# Substitutions at a nanobody's interface with an Oceanospirillales response regulator

The starting design is a 112-residue nanobody (VHH) modelled against a response regulator from Oceanospirillales, possibly just one domain of it. All structures and binding effects here are computed, not measured in a laboratory.

Target: MATILLVDDDEQFRYTAKQMLQIDNYRVIEASQGKEAIKALESHHDIELVITDICMPEMDGTELIRSLKERYPSLPVLAISGGQRTLNSRFTLGSARMAGAEQTLTKPISLAKFREAVRESLARSALR

Starting nanobody: EVQLVESGGGLVQAGGSLRLSCVASGIILEEMVMAWYRQPPGNERDWVATIIEEHTNYADSVKGRFTVSRDNAKNTLYLQMNSLEPEDTATYYCWDAFSNIWGQGTLVTVSS

Predicted complex (target, then binder):
């Protein structure tokens, strides 16, 4: 059973994504912001994937990804960006990849796309 | 563009039933993670039910009374509400969770 850190300041989205991940038999640790995410990683050494929204108001998700890669270079990061933000989602996802995100998802996100991205990211984590 | 349009709300007496509909365009509902939320007057939006493929989950306050379902041919999400209570009075919204798209809502008023 893989353990996933889910980082998103939107409580409603985070709750629903957690439900979906639990249906797929993942253990989910939640964080609402980047500082919480880092504390979770310091406390939980079995986290195999970080899923993060890059458009968080208190900490740019790109900054979080960069910090994670400096401290946990082998830990895959799946970045999510909605096309409904003021920034172009292609530009924002490009920044996430430059910061080190292994995969990125643009909304709207189907269940199949989300599952595939998680599975592929975890497969890369197994090589650490 | 993704659009969600709720309908079927109205005034109903306690103990009655209503079926809400949410018609989607721009997405295929079967492929999405969908939920129903409600906002009672003067209160925060509360989770009602979630449907993910064949899996359904319900808030404790509505279990056994409400049923979420989907008609894939019509690309429509339903909420069947039975044994309605005055506490069920709220504006009901459907939500495409991963796209973060909300409908405009439909008002349900349950009178005693």
């Amino acid at each position: 059973m893989a353990t996933i850190l889910l980082v998103d300041d939107d409580e409603q989205f985070r709750y629903t994504a957690k439900q979906m991940l639990q249906i797929d038999n993942y253990r989910v640790i939640e964080a609402s912001q980047g500082k919480e995410a880092i504390k979770a990683l310091e406390s939980h050494h079995d986290i195999e994937l970080v899923i993060t929204d890059i458009c968080m108001p208190e900490m740019d998700g790109t900054e979080l990804i960069r910090s994670l890669k400096e401290r946990y270079p082998s830990l895959p990061v799946l970045a999510i960006s909605g096309g409904q933000r003021t920034l172009n989602s292609r530009f924002t996802l490009g920044s996430a990849r430059m910061a080190g995100a292994e995969q990125t998802l643009t909304k709207p996100i189907s269940l199949a796309k989300f599952r595939e991205a998680v599975r592929e990211s975890l497969a890369r984590s197994a090589l650490r | 563009e993704v659009q969600l349009v709720e309908s079927g709300g109205g005034l109903v007496q306690a103990g009655g039933s209503l079926r809400l509909s949410c018609v989607a365009s721009g997405i295929i509902l079967e492929e999405m993670v969908m939920a129903w939320y409600r906002q009672p007057p003067g209160n925060e939006r509360d989770w009602v039910a979630t449907i993910i493929e064949e899996h359904t989950n319900y808030a404790d306050s509505v279990k056994g009374r409400f049923t979420v379902s989907r008609d894939n041919a019509k690309n429509t999400l339903y909420l069947q509400m039975n044994s309605l209570e005055p506490e069920d009075t709220a504006t009901y919204y459907c939500w495409d969770a991963f796209s973060n798209i909300w409908g405009q809502g439909t008002l349900v008023t349950v009178s005693s």

Numbering runs sequentially along each chain rather than following an antibody scheme. The nanobody covers two stretches of the target: helical residues from Q12 to I23, and a loop and helix from P108 to R115. Its CDR3 residue F98 bridges them, lying against target F13, A17, M20, I109 and F114. From CDR2, T50 hydrogen-bonds to target Q19 and E53 forms a salt bridge with target R115. CDR1 contributes a backbone hydrogen bond from E31 to target L111, while framework residues Y37, W47 and W102 rest on target Q12 and Y15.

Each design is compared with the template, meaning the best design so far. Substitutions always refer to the binder.

## Design 1: N57L

N57L is predicted to tighten the binder's hold. In CDR2, N57 only grazes target Q19, whereas leucine settles against it. Glutamine has a hydrocarbon stem beneath its polar tip, which probably suits a nonpolar neighbour. N57L joins the template.

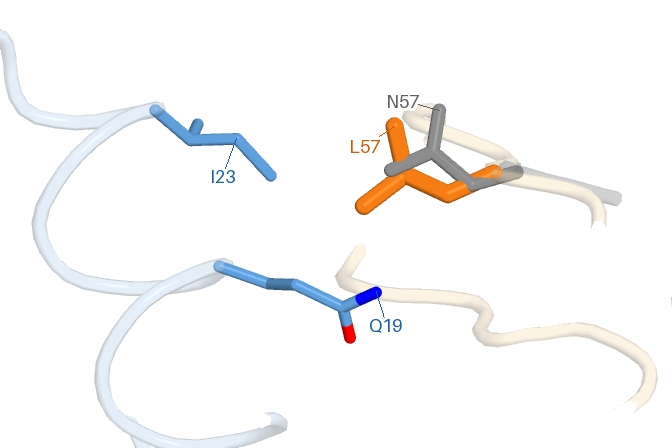
N57L beside target Q19 and I23, with the old side chain gray, the new one orange and target residues blue. In every panel, a dashed line is a polar contact in that particular model; the text follows the consensus of the predictions, so the two can differ.

## Design 2: T50W + L57V

Binding-wise, the T50W + L57V variant is predicted to be severely impaired. In the template, both CDR2 residues meet target Q19, T50 through a hydrogen bond. The variant has no reliable docked arrangement, so its contacts cannot be read. Tryptophan may crowd the site and valine may fall short, but their effects are not separable.

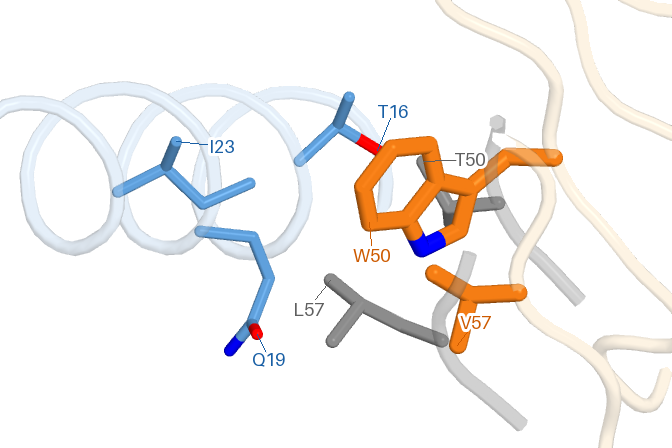
T50W + L57V with target T16, Q19 and I23.

## Design 3: M32E

With M32E, the modelled interaction is essentially undisturbed. M32 in CDR1 leans on target S110, while glutamate finds no lasting partner. The E31 backbone bond also goes, as do the contacts of binder I52 with target L111 and binder S99 with target P108. The contacts don't explain why these losses cost so little. The template keeps M32.

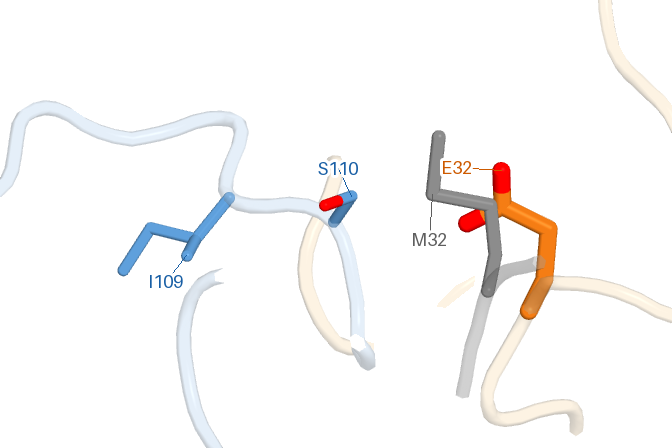
M32E near target I109 and S110.

## Design 4: E53L

The predicted interface after E53L is less stable. Leucine still touches target L111, as glutamate does, but cannot form the salt bridge to target R115. Binder V33 picks up target T16, yet that apparently doesn't make up for the missing charge pair. E53 stays.

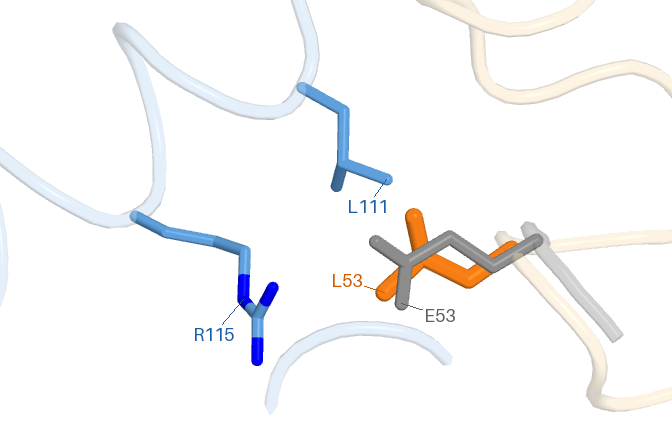
E53L with target L111 and R115.

## Design 5: E31V + S99M

Grafting E31V + S99M onto the template loosens its computed grip. V31 merely brushes target S110 and L111, without the backbone bond to L111. Valine has the same backbone groups, so CDR1 has presumably shifted. In CDR3, M99 rests on target P108 just as serine does.

Elsewhere, binder M32 leaves target S110 and binder F98 leaves target A17, while binder V33 gains target T16. Either substitution could be responsible, and neither is kept.

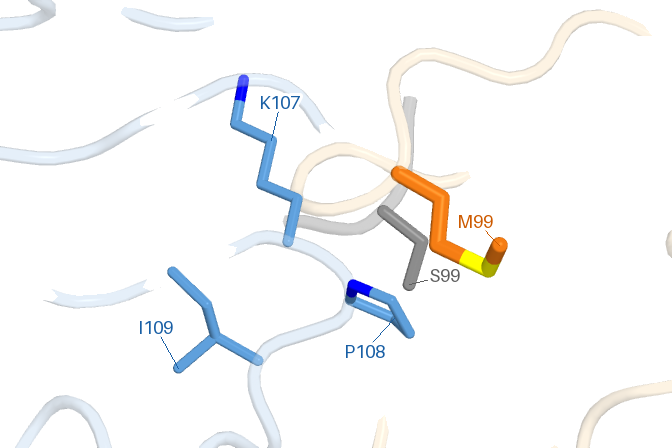
S99M beside target K107, P108 and I109.

## Design 6: S99N

The S99N variant is expected to bind more strongly than the template. Asparagine retains the contact with target P108 and adds a hydrogen bond to the backbone of target I109. Loops often leave backbone groups exposed, and this amide seems to have the right reach for one. The template now carries N57L + S99N.

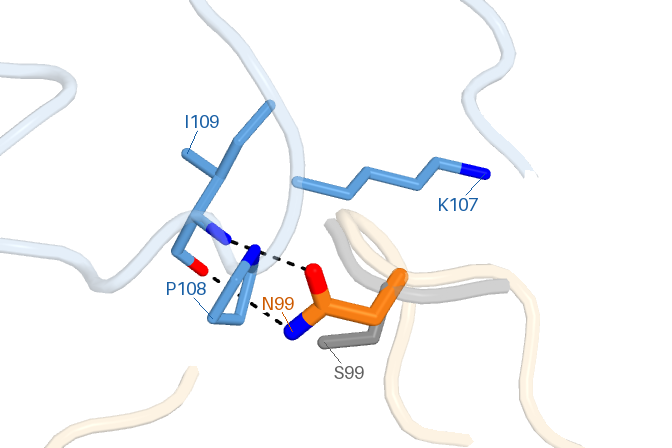
S99N with target K107, P108 and I109.

## Design 7: E53V

E53V gives a looser predicted hold. Like leucine, valine keeps the contact with target L111 and gives up the salt bridge to target R115. Nonpolar side chains of different sizes fall short alike, which points to glutamate's charge as the useful feature. The template is unchanged.

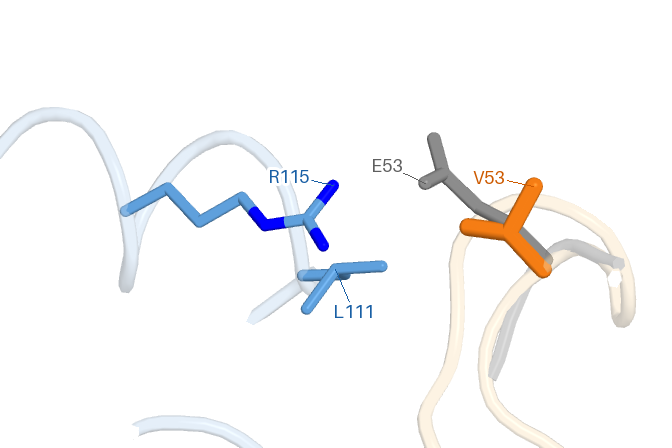
E53V next to target L111 and R115.

## Design 8: L57W + F98I

For L57W + F98I, predicted binding is heavily impaired. The pair puts a bulky ring where leucine meets target Q19 and shrinks the residue in the hydrophobic patch around target F13, M20 and F114. No dependable complex emerges, so there are no new contacts to inspect, and this design alone cannot assign blame. Both are dropped.

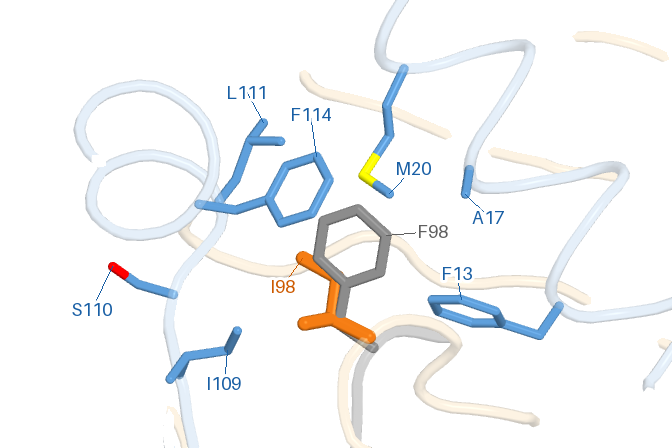
F98I among target F13, A17, M20, I109, S110, L111 and F114.

## Design 9: F98Y + N99Q

F98Y + N99Q undermines the modelled interaction. Y98 lies along target P108, I109 and S110, away from the F13, A17, M20 and F114 that phenylalanine touches. Q99 has no stable partner, so the bond to the target I109 backbone is gone.

The binder also shifts, losing the E31 backbone bond and gaining contacts that include binder V33 with target M20. Tyrosine's hydroxyl may be unwelcome in the nonpolar patch, or glutamine may be too long. Neither is carried forward.

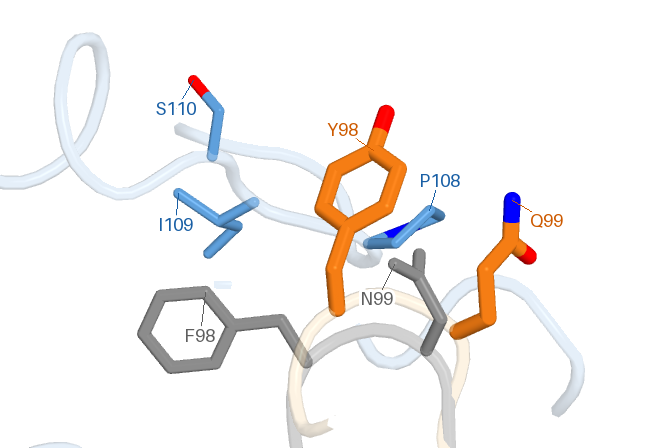
F98Y + N99Q with target P108, I109 and S110, the old binder superimposed on the new arrangement.

## Design 10: H55I

After H55I, the interface is predicted to be about as stable as before. Histidine and isoleucine both sit against target I23, so making this CDR2 contact more hydrophobic seems to buy nothing. H55 remains.

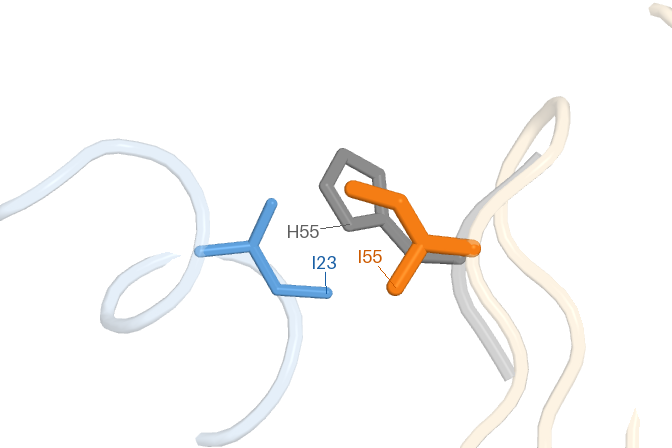
H55I against target I23.

## Design 11: W95S + A97P

Adding W95S + A97P to the template improves its predicted grip. In CDR3, W95 touches target Q12 and F13, whereas serine makes no persistent contact. P97 keeps alanine's contact with target T16 and also reaches Q12. Binder V33 gains target T16 and M20, and binder I52 gains target Q19 while losing I23.

Proline may stiffen the loop, and removing tryptophan may let the binder settle differently against the helix. The credit belongs to the pair, and both enter the template.

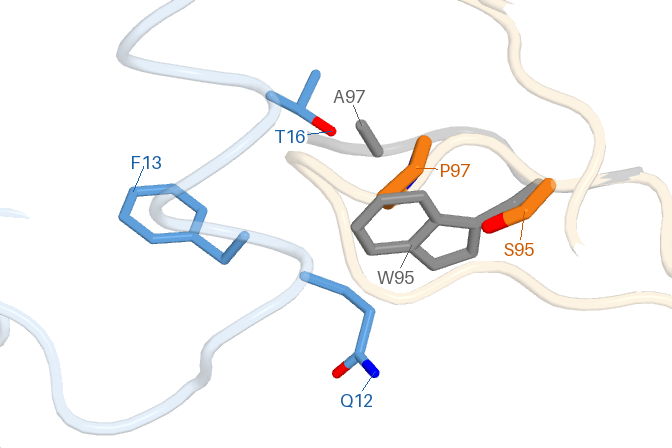
W95S + A97P with target Q12, F13 and T16.

## Design 12: F98I

By prediction, the F98I variant binds about as strongly as the template. Isoleucine keeps target F13, A17 and M20, along with the backbone hydrogen bond that F98 now makes to target K107. It loses target I109 and F114 but adds T16, and binder I52 regains target I23.

An aromatic ring is apparently optional here. That casts suspicion on L57W in design 8, although the template has changed since then. F98 is retained.

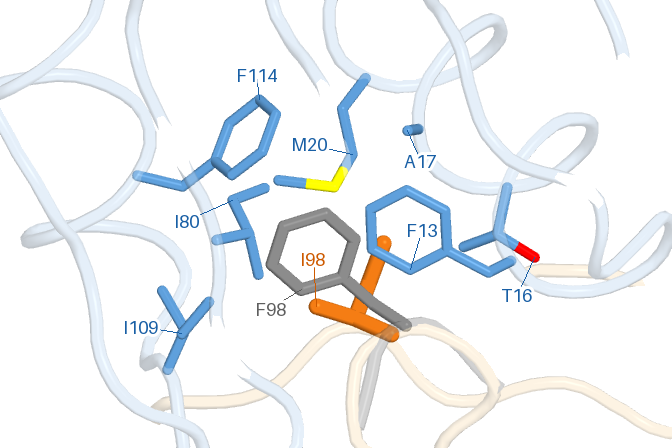
F98I among target F13, T16, A17, M20, I80, I109 and F114.

## Design 13: T50I

T50I loosens the computed hold. Threonine both touches and hydrogen-bonds to target Q19, while isoleucine has no hydroxyl and meets target Y15 instead. Binder W47 also loses Q19, and binder V33 and I52 lose target L111, though I52 recovers I23. The small polar side chain probably helps position this whole face, so T50 stays.

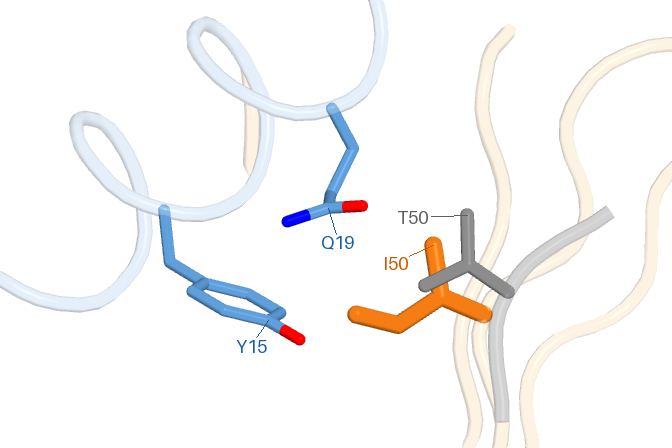
T50I with target Y15 and Q19.

## Design 14: N99T

Binding of the N99T variant is predicted to be greatly impaired. Threonine still meets target P108 but loses both the contact with target I109 and the hydrogen bond to its backbone. New contacts from binder I52 to target I23 and binder F98 to target T16 don't compensate. Threonine likely lacks asparagine's reach, although the contacts may not account for so large a drop. N99 is kept.

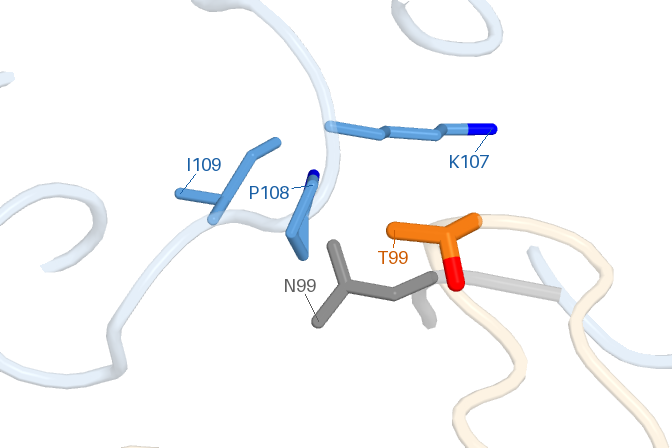
N99T beside target K107, P108 and I109.

## Design 15: F98L

F98L leaves the predicted interaction largely undisturbed. Like isoleucine, leucine covers target F13, T16, A17 and M20 without reaching I109 or F114, and binder I52 regains target I23. The backbone bond to target K107 disappears at no evident cost. Hydrophobic coverage of the helix looks like the main job here. The template keeps F98.

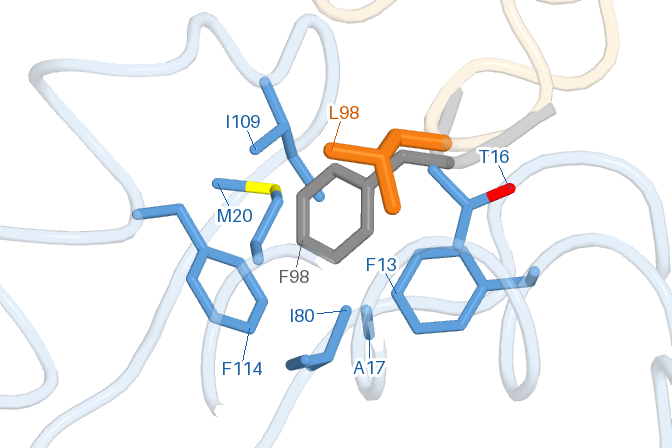
F98L among target F13, T16, A17, M20, I80, I109 and F114.

## Design 16: F98T + N99T

The modelled interface after F98T + N99T is far less stable. Of phenylalanine's partners, T98 retains only target F13. T99 touches target K107 and P108 but makes no bond to I109, and binder P97 loses target Q12. Threonine seems too small and polar to cover the patch, but N99T alone already causes a large predicted loss, so the cost of F98T is unknown. Neither is adopted.

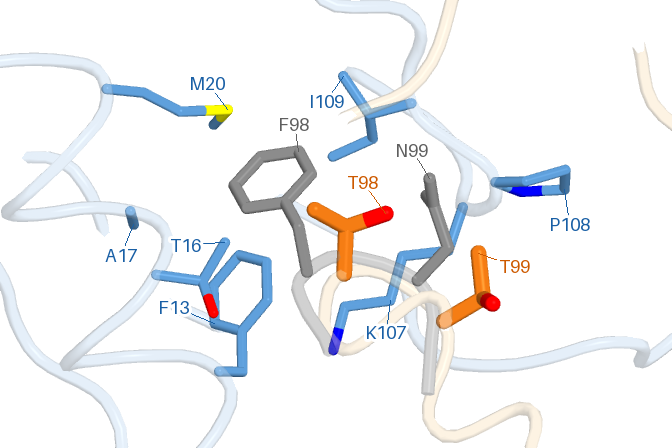
F98T + N99T with target F13, T16, A17, M20, K107, P108 and I109.

## The best design

Design 11 is the best overall, carrying N57L + W95S + A97P + S99N. It is predicted to bind far better than the starting nanobody, and its interface is modelled with confidence.

Final nanobody: EVQLVESGGGLVQAGGSLRLSCVASGIILEEMVMAWYRQPPGNERDWVATIIEEHTLYADSVKGRFTVSRDNAKNTLYLQMNSLEPEDTATYYCSDPFNNIWGQGTLVTVSS

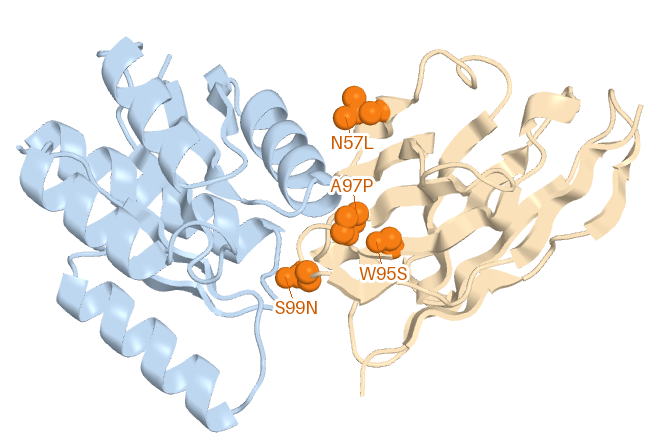
The final complex, with the target pale blue, the binder pale orange and side chains that differ from the start as orange spheres.

## What this target wants from a binder

The predictions favor a sizeable hydrophobic side chain at binder position 98, covering target F13, A17 and M20. Phenylalanine, isoleucine and leucine serve about equally. Around it, they favor specific polar partners: asparagine at 99 for the target I109 backbone, glutamate at 53 for target R115, and threonine at 50 for target Q19. Leucine at 57 helps against Q19, and S95 with P97 is favored as a pair. Binder positions 32 and 55 tolerate the substitutions tried.

The predictions argue against nonpolar replacements at 50 or 53, and especially against threonine at 99. Tryptophan at 50 or 57, valine at 31 or 57, tyrosine or threonine at 98, and methionine or glutamine at 99 also call for caution, though each appears only in a losing pair.